Researcher: The target is a DUF402 domain-containing protein from Thermoactinomycetaceae: MHTRERECQGGKYIERSSRKLSRINSDFLFYNLFELEIQESKQKGLDMSMDFPKPGDILRIESYKHDGTLHRTWKRSVVLDGSDSLLLANKDVEVMEADGRRWISEGLAVCQFHRKHWFNTILLFGSEGFHRYYCNIASPYRYENGKLVYIDYDLDLIADKHGYYRWMDTDEFEKNRCRMNYPIEVLDRVEEAVSELERRVRTCTHPFHPDFVQAGYYLFLTYAKQLMG

The starting design is an 88-residue minibinder: MDRERIREQLDEIFKMLDEIHEIIEKRKKNGKGVLTDDDRDDLAELYRKVFRISEALDDGNEEELEKEMKEFKEVYKRLKERLEEAAE

Modelled complex:
Amino acid sequence: MHTRERECQGGKYIERSSRKLSRINSDFLFYNLFELEIQESKQKGLDMSMDFPKPGDILRIESYKHDGTLHRTWKRSVVLDGSDSLLLANKDVEVMEADGRRWISEGLAVCQFHRKHWFNTILLFGSEGFHRYYCNIASPYRYENGKLVYIDYDLDLIADKHGYYRWMDTDEFEKNRCRMNYPIEVLDRVEEAVSELERRVRTCTHPFHPDFVQAGYYLFLTYAKQLMG
Amino acid sequence: MDRERIREQLDEIFKMLDEIHEIIEKRKKNGKGVLTDDDRDDLAELYRKVFRISEALDDGNEEELEKEMKEFKEVYKRLKERLEEAAE
């Protein structure tokens, strides 16, 4: 599914009040500072392996929206592998929503975040085993001092173990790209990520294959104690 | 990288993992199913490398692929030998 052809209602050359310009500049500043920090990390190359968390480390996940507002947090996850494509797991994790409401996300999640792809992928396990794939369109992750941070870009793909998939929250994406004035660079990355995820699902490219589901589960089992206590 | 080659490389490493699991299951049937800490560490390393190899294949990064495949095979060999010796 491509969203590239859709435009925000209201047109291209909208004259703005000084307050609207200040809000636009604020949103632009948050994203640009976040993106600049990712660029600096990539520029340092493989020497930055010392900046990755180590297997067994516990971290917190914080998700933000493009305008810098907190979206959601996951309190405790164990690192399975620290790399450009970071692997982690959480089980029965405490989640906090933007409005401060807290709840327990029941079950095991094995997650992969990337420094180069604009998505993250989650293997969800319930009481009867592997459930489904959940994929979030999102900025590349940033990691600092026990926190994994990313910008959520609204769209989610859900796929079952048989390869059927659907997109969620396309109306939220359209609202937010207009309200927060997503720059063309973000829109291009989102489109690229949507296309790549769809390709991976259709071709059973990792993680959309039982072998990767099994590998993630067994890797979690070697670190399950760190998560429990 | 060629998709057929990617599939062949992944099939190879998953076949090796299947062999390890078969050995572990045979040991369990003989009452020797307890893994040492070194066994668990090597298994975790193999599973981490599955994901790293897959990333290298997706990126077309031949240098990283060669490095990770070599290390995978080294870990696999020592783990398999240790598991088979303990099964005696």
């Amino acid at each position: 599914m491509h969203t590239r052809e859709r435009e925000c209602q209201g047109g291209k050359y909208i004259e703005r009040s000084s307050r609207k310009l200040s809000r636009i500049n604020s949103d632009f500043l948050f994203y640009n500072l976040f993106e600049l920090e990712i660029q600096e990390s990539k520029q340092k190359g493989l020497d930055m392996s010392m900046d990755f968390p180590k297997p067994g480390d516990i971290l917190r996940i914080e998700s933000y929206k493009h305008d810098g507002t907190l979206h959601r947090t996951w309190k405790r996850s164990v690192v399975l592998d620290g790399s450009d494509s970071l692997l982690l797991a959480n089980k029965d994790v405490e989640v906090m929503e933007a409005d401060g409401r807290r709840w327990i996300s029941e079950g095991l999640a094995v997650c992969q975040f990337h420094r180069k792809h604009w998505f993250n992928t989650i293997l969800l396990f319930g009481s009867e085993g592997f459930h489904r794939y959940y994929c979030n369109i999102a900025s590349p992750y940033r990691y600092e001092n026990g926190k994994l941070v990313y910008i959520d870009y609204d769209l989610d793909l859900i796929a079952d173990k048989h390869g059927y998939y659907r997109w969620m929250d396309t109306d939220e994406f359209e609202k937010n790209r207009c309200r927060m004035n997503y720059p063309i660079e973000v829109l291009d990355r989102v489109e690229e990520a949507v296309s790549e995820l769809e390709r991976r699902v259709r071709t059973c490219t990792h993680p959309f294959h039982p072998d990767f589901v099994q590998a993630g589960y067994y890797l979690f089992l070697t670190y399950a104690k760190q998560l429990m206590g | 990288m060629d998709r057929e080659r990617i599939r062949e490389q992944l099939d190879e490493i998953f076949k090796m993992l299947d062999e390890i699991h078969e050995i572990i299951e045979k040991r369990k049937k003989n009452g020797k199913g307890v893994l040492t800490d070194d066994d668990r560490d090597d298994l975790a390393e193999l599973y981490r490398k599955v994901f790293r190899i897959s990333e290298a294949l997706d990126d077309g990064n031949e240098e990283e692929l060669e490095k990770e495949m070599k290390e995978f095979k080294e870990v696999y060999k020592r783990l398999k030998e240790r598991l088979e010796e303990a099964a005696e």

Where do they meet?

Modeller: The binder's first two helices lie against a largely helical target surface that includes F212, A215, Y218, L219 and T222, bordered by D81 on a strand and H206 in a loop. All structures and outcomes here are computed predictions, judged at the interface, rather than measurements. Each mutant is compared with the template, the best design so far.

Researcher: What about F to W at position 14, F to I at 51 and S to T at 54?

Modeller: That is predicted to be beneficial and becomes the template. On helix 1, W14 reaches target Q214, A215 and Y218, and its ring NH allows a hydrogen bond to D211 that phenylalanine cannot make. On helix 2, the smaller I51 still meets target L87, F212 and A215, while T54 keeps the hydrogen bond to H206. Binder R7 also gains a salt bridge to target D211. No single replacement can take the credit.

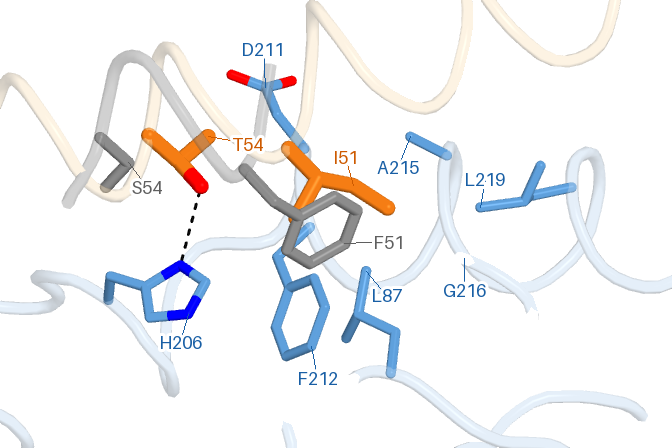
F to I at 51 and S to T at 54 near target L87, H206 and F212, with old side chains gray, new ones orange and target residues blue. Here and below, any dashes link polar atoms that lie close in one sampled model; some don't hold up in repeat predictions, and the text doesn't count them.

Researcher: R to Y at position 48, I to F at 51 and D to E at 58?

Modeller: A large predicted loss, with no reliable placement of the binder. In the template, R48 hydrogen-bonds to the target's L80 backbone and Y223, which a rigid tyrosine may be unable to do. F51 is tolerated in the starting design, making it a less likely cause.

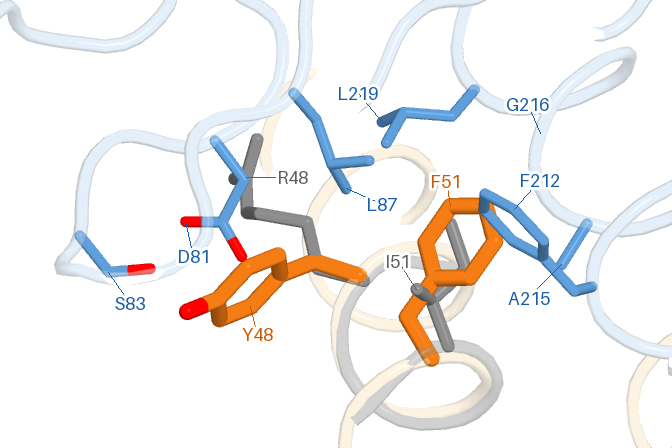
I to F at 51 and R to Y at 48, overlaid on the template's pose near target D81, L87 and F212.

Researcher: W to F at position 14, R to Q at 48 and L to S at 57?

Modeller: This ranks far worse. F14 touches only target D211, without the hydrogen bond. Q48 keeps arginine's contacts, though not its charge beside target D81. S57 loses a faint contact with target H209, and replacing leucine might also weaken the binder's own packing.

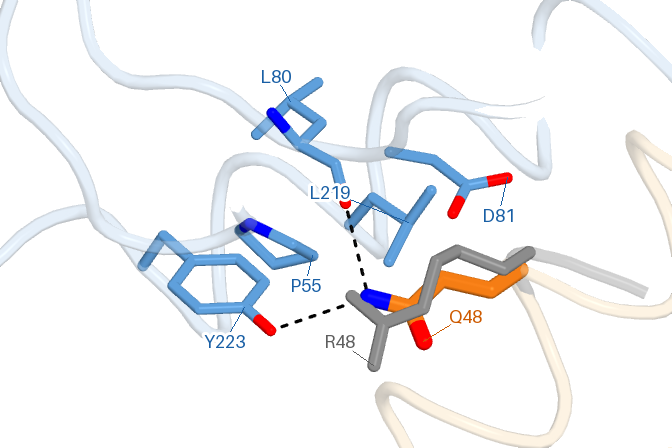
R to Q at 48, with target L80, D81, L219 and Y223.

Researcher: H to N at position 21, R to M at 40 and Y to F at 47?

Modeller: Predicted to be neutral, so the template stays. N21 lets go of target Y218, while M40 still touches T222. F47 keeps a ring against target Y218 and L219, suggesting that the tyrosine hydroxyl is dispensable.

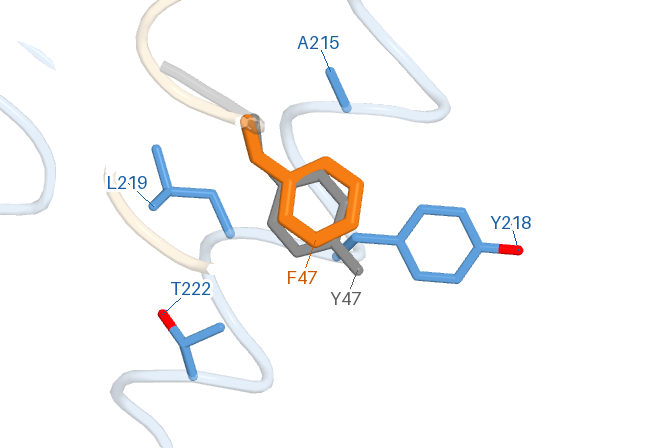
Y to F at 47, with target Y218, L219 and T222.

Researcher: R to Q at position 40, R to K at 48 and E to G at 55?

Modeller: The mutant ranks worse. K48 retains the charge but loses the hydrogen bonds to target L80 and Y223, perhaps because lysine lacks arginine's spread of donors. G55 gives up hydrogen bonds to target S85 and Q112, and glycine tends to loosen helices. Q40 only grazes target T222.

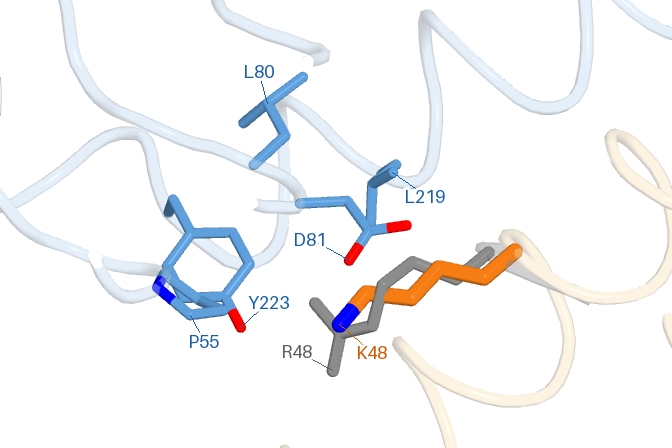
R to K at 48, with target L80, D81 and Y223.

Researcher: L to R at position 10, A to G at 44 and Y to K at 47?

Modeller: Strongly deleterious in the prediction, which yields no dependable complex. The template's A44 rests against target T222 and Y223, and its Y47 covers Y218, L219 and T222. Removing the methyl and swapping the ring for a charge plausibly spoils this patch, though R10 may contribute.

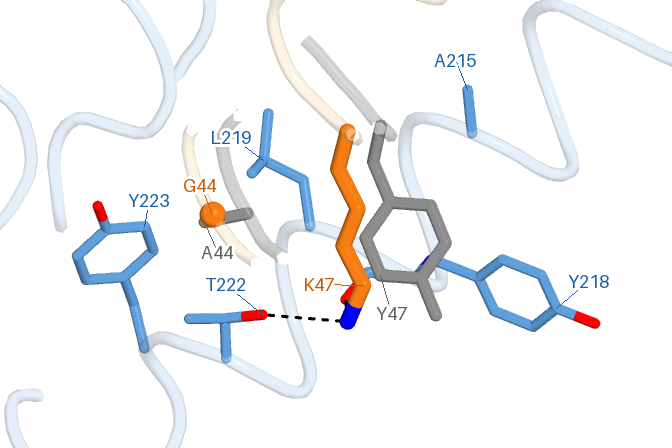
Y to K at 47 and A to G at 44, with target Y218, L219, T222 and Y223.

Researcher: L to Y at position 10, A to S at 44 and R to K at 48?

Modeller: A predicted loss. Y10 makes fuller contact with target D211, but S44 loses Y223, and K48 again misses both hydrogen bonds. Two losses sharing this lysine suggest that charge alone is insufficient, although neither isolates it.

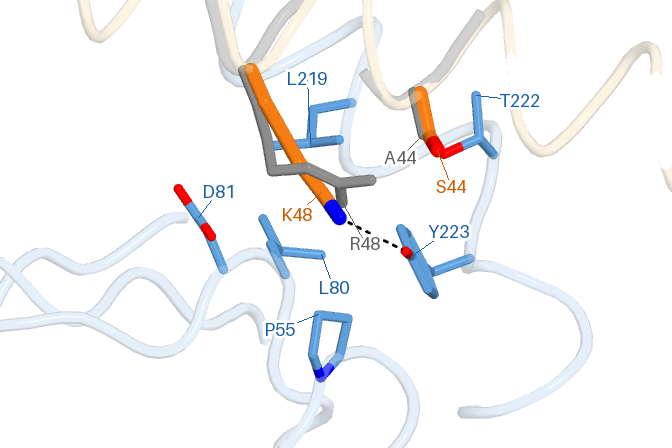
R to K at 48 and A to S at 44, with target L80, T222 and Y223.

Researcher: R to H at position 40, L to A at 43 and E to K at 55?

Modeller: That is predicted to be deleterious. H40 and the short A43 both lose target T222. K55 lies against target S85 and H206, but lacks glutamate's hydrogen bonds to S85 and Q112. Binder T54 also loses its bond to target H206, so the cost may be shared.

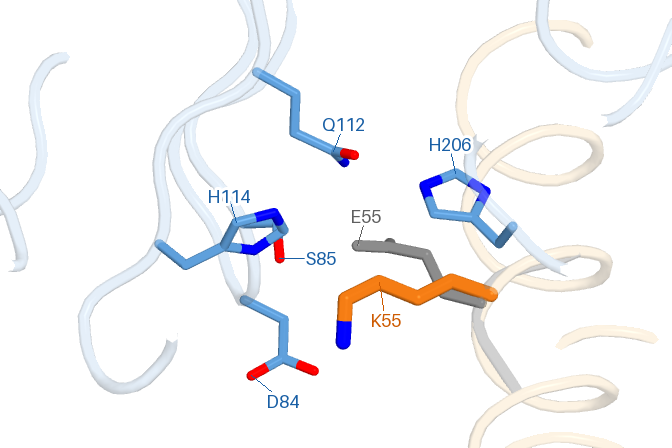
E to K at 55, with target S85, Q112 and H206.

Researcher: Y to I at position 47, V to T at 50 and T to N at 54?

Modeller: It ranks much worse, and the binder sits differently. I47 stays on target Y218 and L219 but loses T222, polar T50 leaves A215, and N54 drops the hydrogen bond to H206. Helix 1 loses its salt bridge to target D211 and its contacts with Y218. The helix 2 side chains may therefore help position both helices.

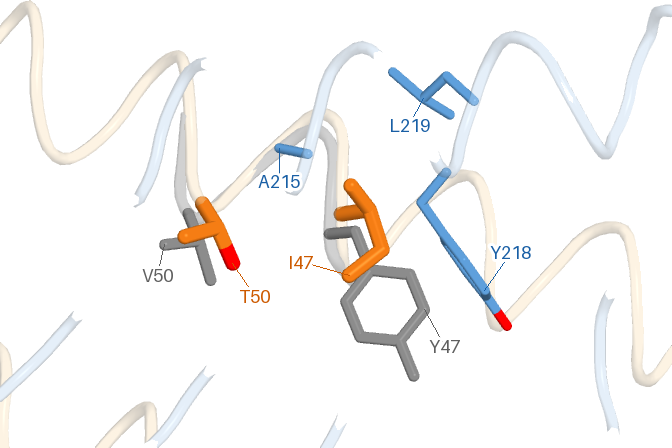
Y to I at 47 and V to T at 50, with the template laid onto the new pose near target A215, Y218 and L219.

Researcher: R to Y at position 7, A to Y at 44 and D to E at 58?

Modeller: The predicted loss is large, and no arrangement is trustworthy. Y7 cannot form arginine's salt bridge to target D211, and Y44 may crowd T222 and Y223. E58 keeps the charge that pairs with target R199 and R200, but its extra length could fit poorly.

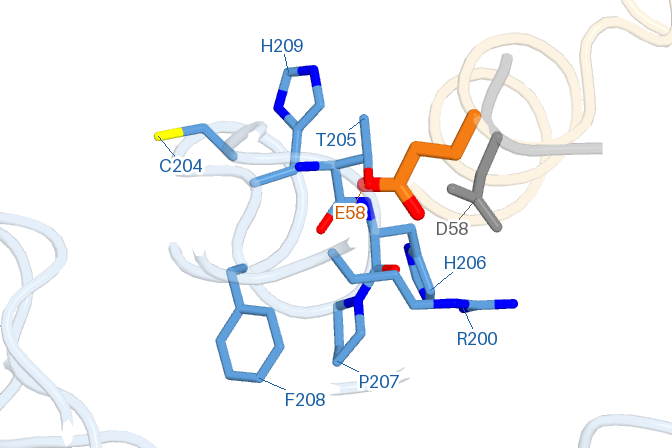
D to E at 58, overlaid on the template's pose near target R200, T205 and H206.

Researcher: R to H at position 3, L to M at 10 and A to K at 44?

Modeller: The ranking is essentially unchanged. H3 loses a hydrogen bond to the target's T203 backbone, while M10 settles against D211. K44 lies along target L219, T222 and Y223, so a long, flexible side chain appears to fit there.

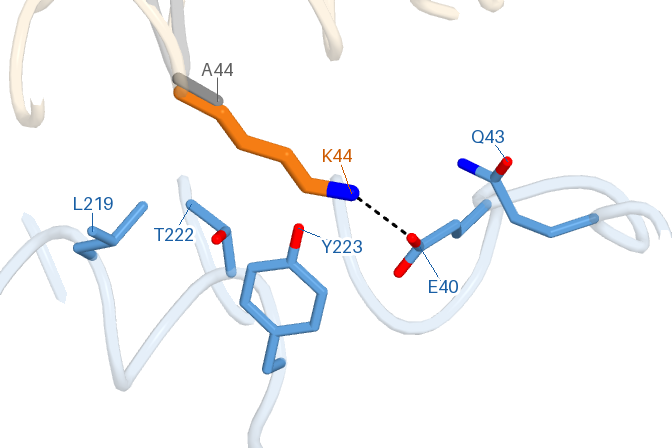
A to K at 44, with the template laid onto the new pose near target L219, T222 and Y223.

Researcher: E to M at position 55, D to T at 58 and L to F at 65?

Modeller: A predicted gain, and this becomes the template. M55 trades hydrogen bonds to target S85 and Q112 for nonpolar contact with F212, while staying against H206. T58 gives up salt bridges to target R199 and R200 but escapes the like charge of E196, touching T205 and H209 and hydrogen-bonding to the H206 backbone. An uncharged residue may suit these mixed charges. F65, on helix 3, stays off the target, so contacts cannot explain any part it plays.

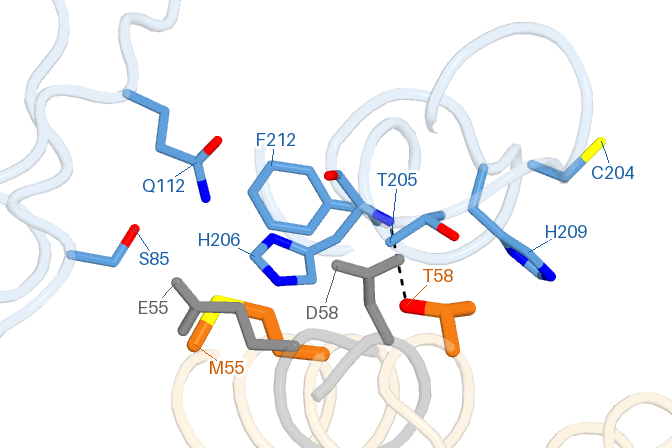
D to T at 58 and E to M at 55, with target T205, H206, H209 and F212.

Researcher: K to G at position 28, T to A at 58 and D to E at 59?

Modeller: Neutral in the prediction. A58 remains against target T205 and H206, and its backbone hydrogen-bonds to R199. E59 switches its hydrogen bond from target H206 to H117. Position 28 is away from the interface.

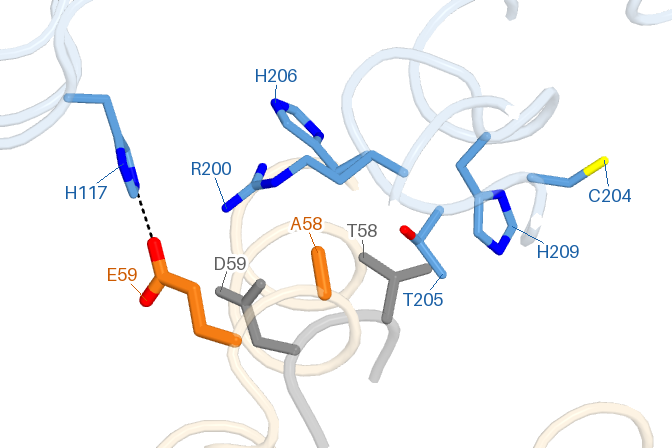
T to A at 58 and D to E at 59, with target H117, T205 and H206.

Researcher: R to K at position 5, again with T to A at 58 and D to E at 59?

Modeller: It ranks level with the template. Position 5 makes no lasting contact, and A58 behaves much as before. E59 only brushes target H117 and R200, so a hydrogen bond from this position seems optional.

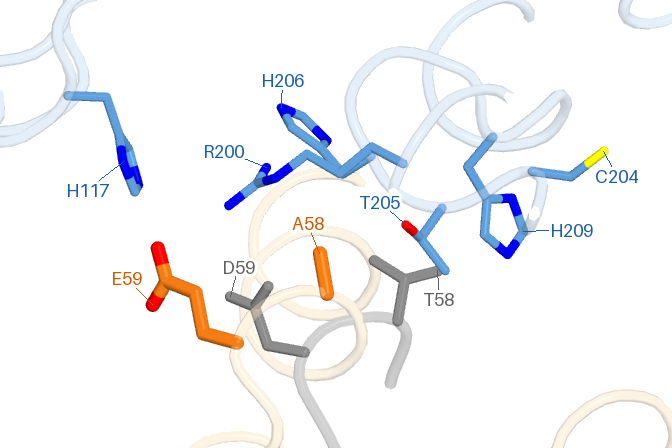
T to A at 58 and D to E at 59, with target H117, R200 and H206.

Researcher: K to A at position 15, D to E at 41 and T to A at 58?

Modeller: No predicted gain or loss, although the binder moves. A15 stays clear of the target, the longer E41 hydrogen-bonds to target Y223, and A58 touches H206. Binder I51 loses target L87 and L219, which may offset the new bond.

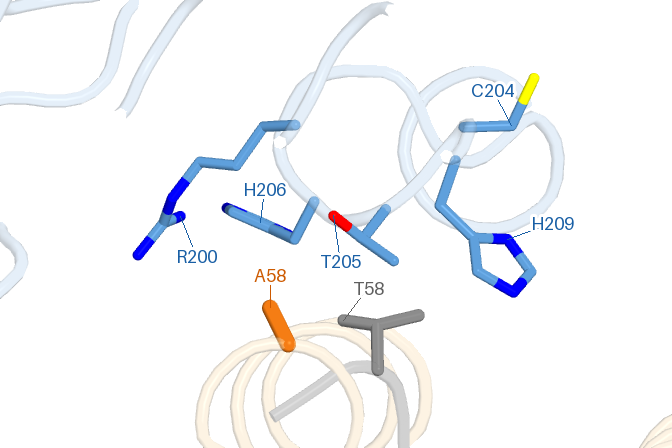
T to A at 58, with target T205, H206 and H209.

Researcher: I to M at position 6, R to G at 48 and R to E at 52?

Modeller: This is predicted to be strongly deleterious. G48 loses the hydrogen bonds to target L80 and Y223 and the contacts with P55 and L219. E52 hydrogen-bonds to target S83, but turns a salt bridge with D81 into a pairing of like charges. Stripping both arginines from that acidic spot probably matters more than M6 losing a faint touch on target H209.

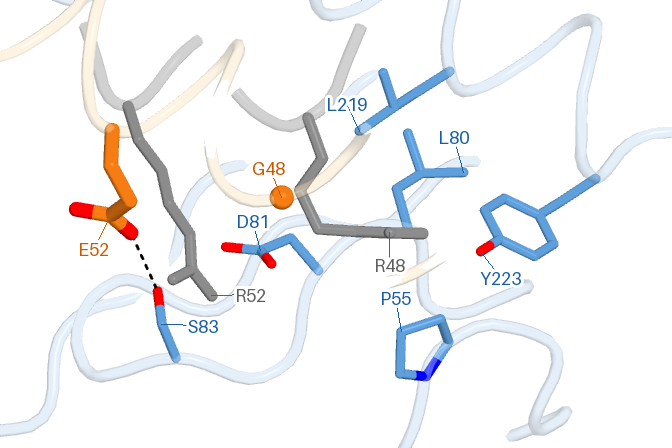
R to G at 48 and R to E at 52, with target L80, D81, S83 and Y223.

Researcher: D to E at position 39, M to E at 55 and T to A at 58?

Modeller: Predicted to be neutral. E39 makes no contact, E55 regains its hydrogen bonds to target S85 and Q112, and A58 stays by H206. Methionine therefore seems unnecessary for the earlier gain, which may owe more to removing D58 or adding F65.

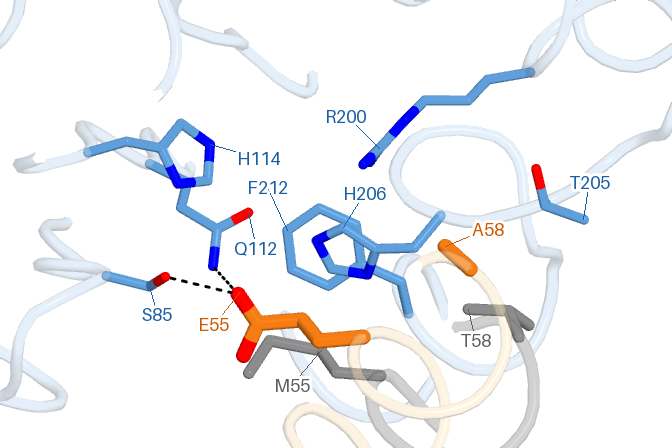
M to E at 55 and T to A at 58, with target S85, Q112, H206 and F212.

Researcher: Which design comes out best overall?

Modeller: The one carrying W14, I51, T54, M55, T58 and F65. It ranks better than the start, with a confidently predicted interface: MDRERIREQLDEIWKMLDEIHEIIEKRKKNGKGVLTDDDRDDLAELYRKVIRITMALTDGNEEEFEKEMKEFKEVYKRLKERLEEAAE

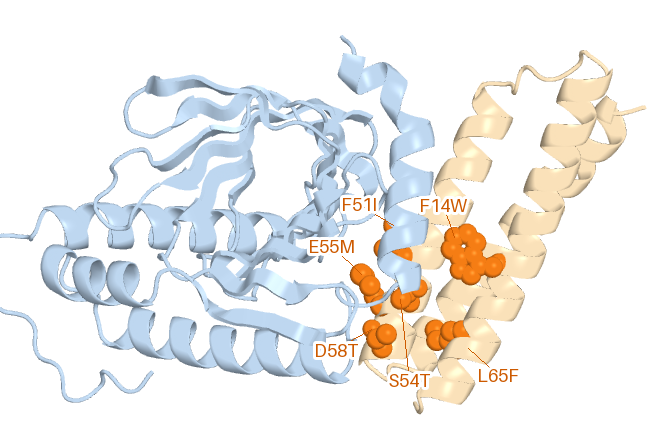
The final complex, with the target pale blue, the binder pale orange and side chains that differ from the start as orange spheres.

Researcher: What does this target want from a binder?

Modeller: With the caution that replacements always come in groups, the predictions favor arginine at binder position 48, bonding to target L80 and Y223, and positive partners for target D81 and D211 at 52 and 7. Along the target's helix, they favor tryptophan at 14, an aromatic ring at 47 and nonpolar side chains at 50 and 51. Near target H206, they favor threonine at 54, methionine or glutamate at 55, and a small uncharged residue at 58. Position 44 accepts alanine or lysine. They argue against replacing R48, even with lysine, putting an acid beside target D81, losing the ring at 47, or placing glycine at 44, 48 or 55.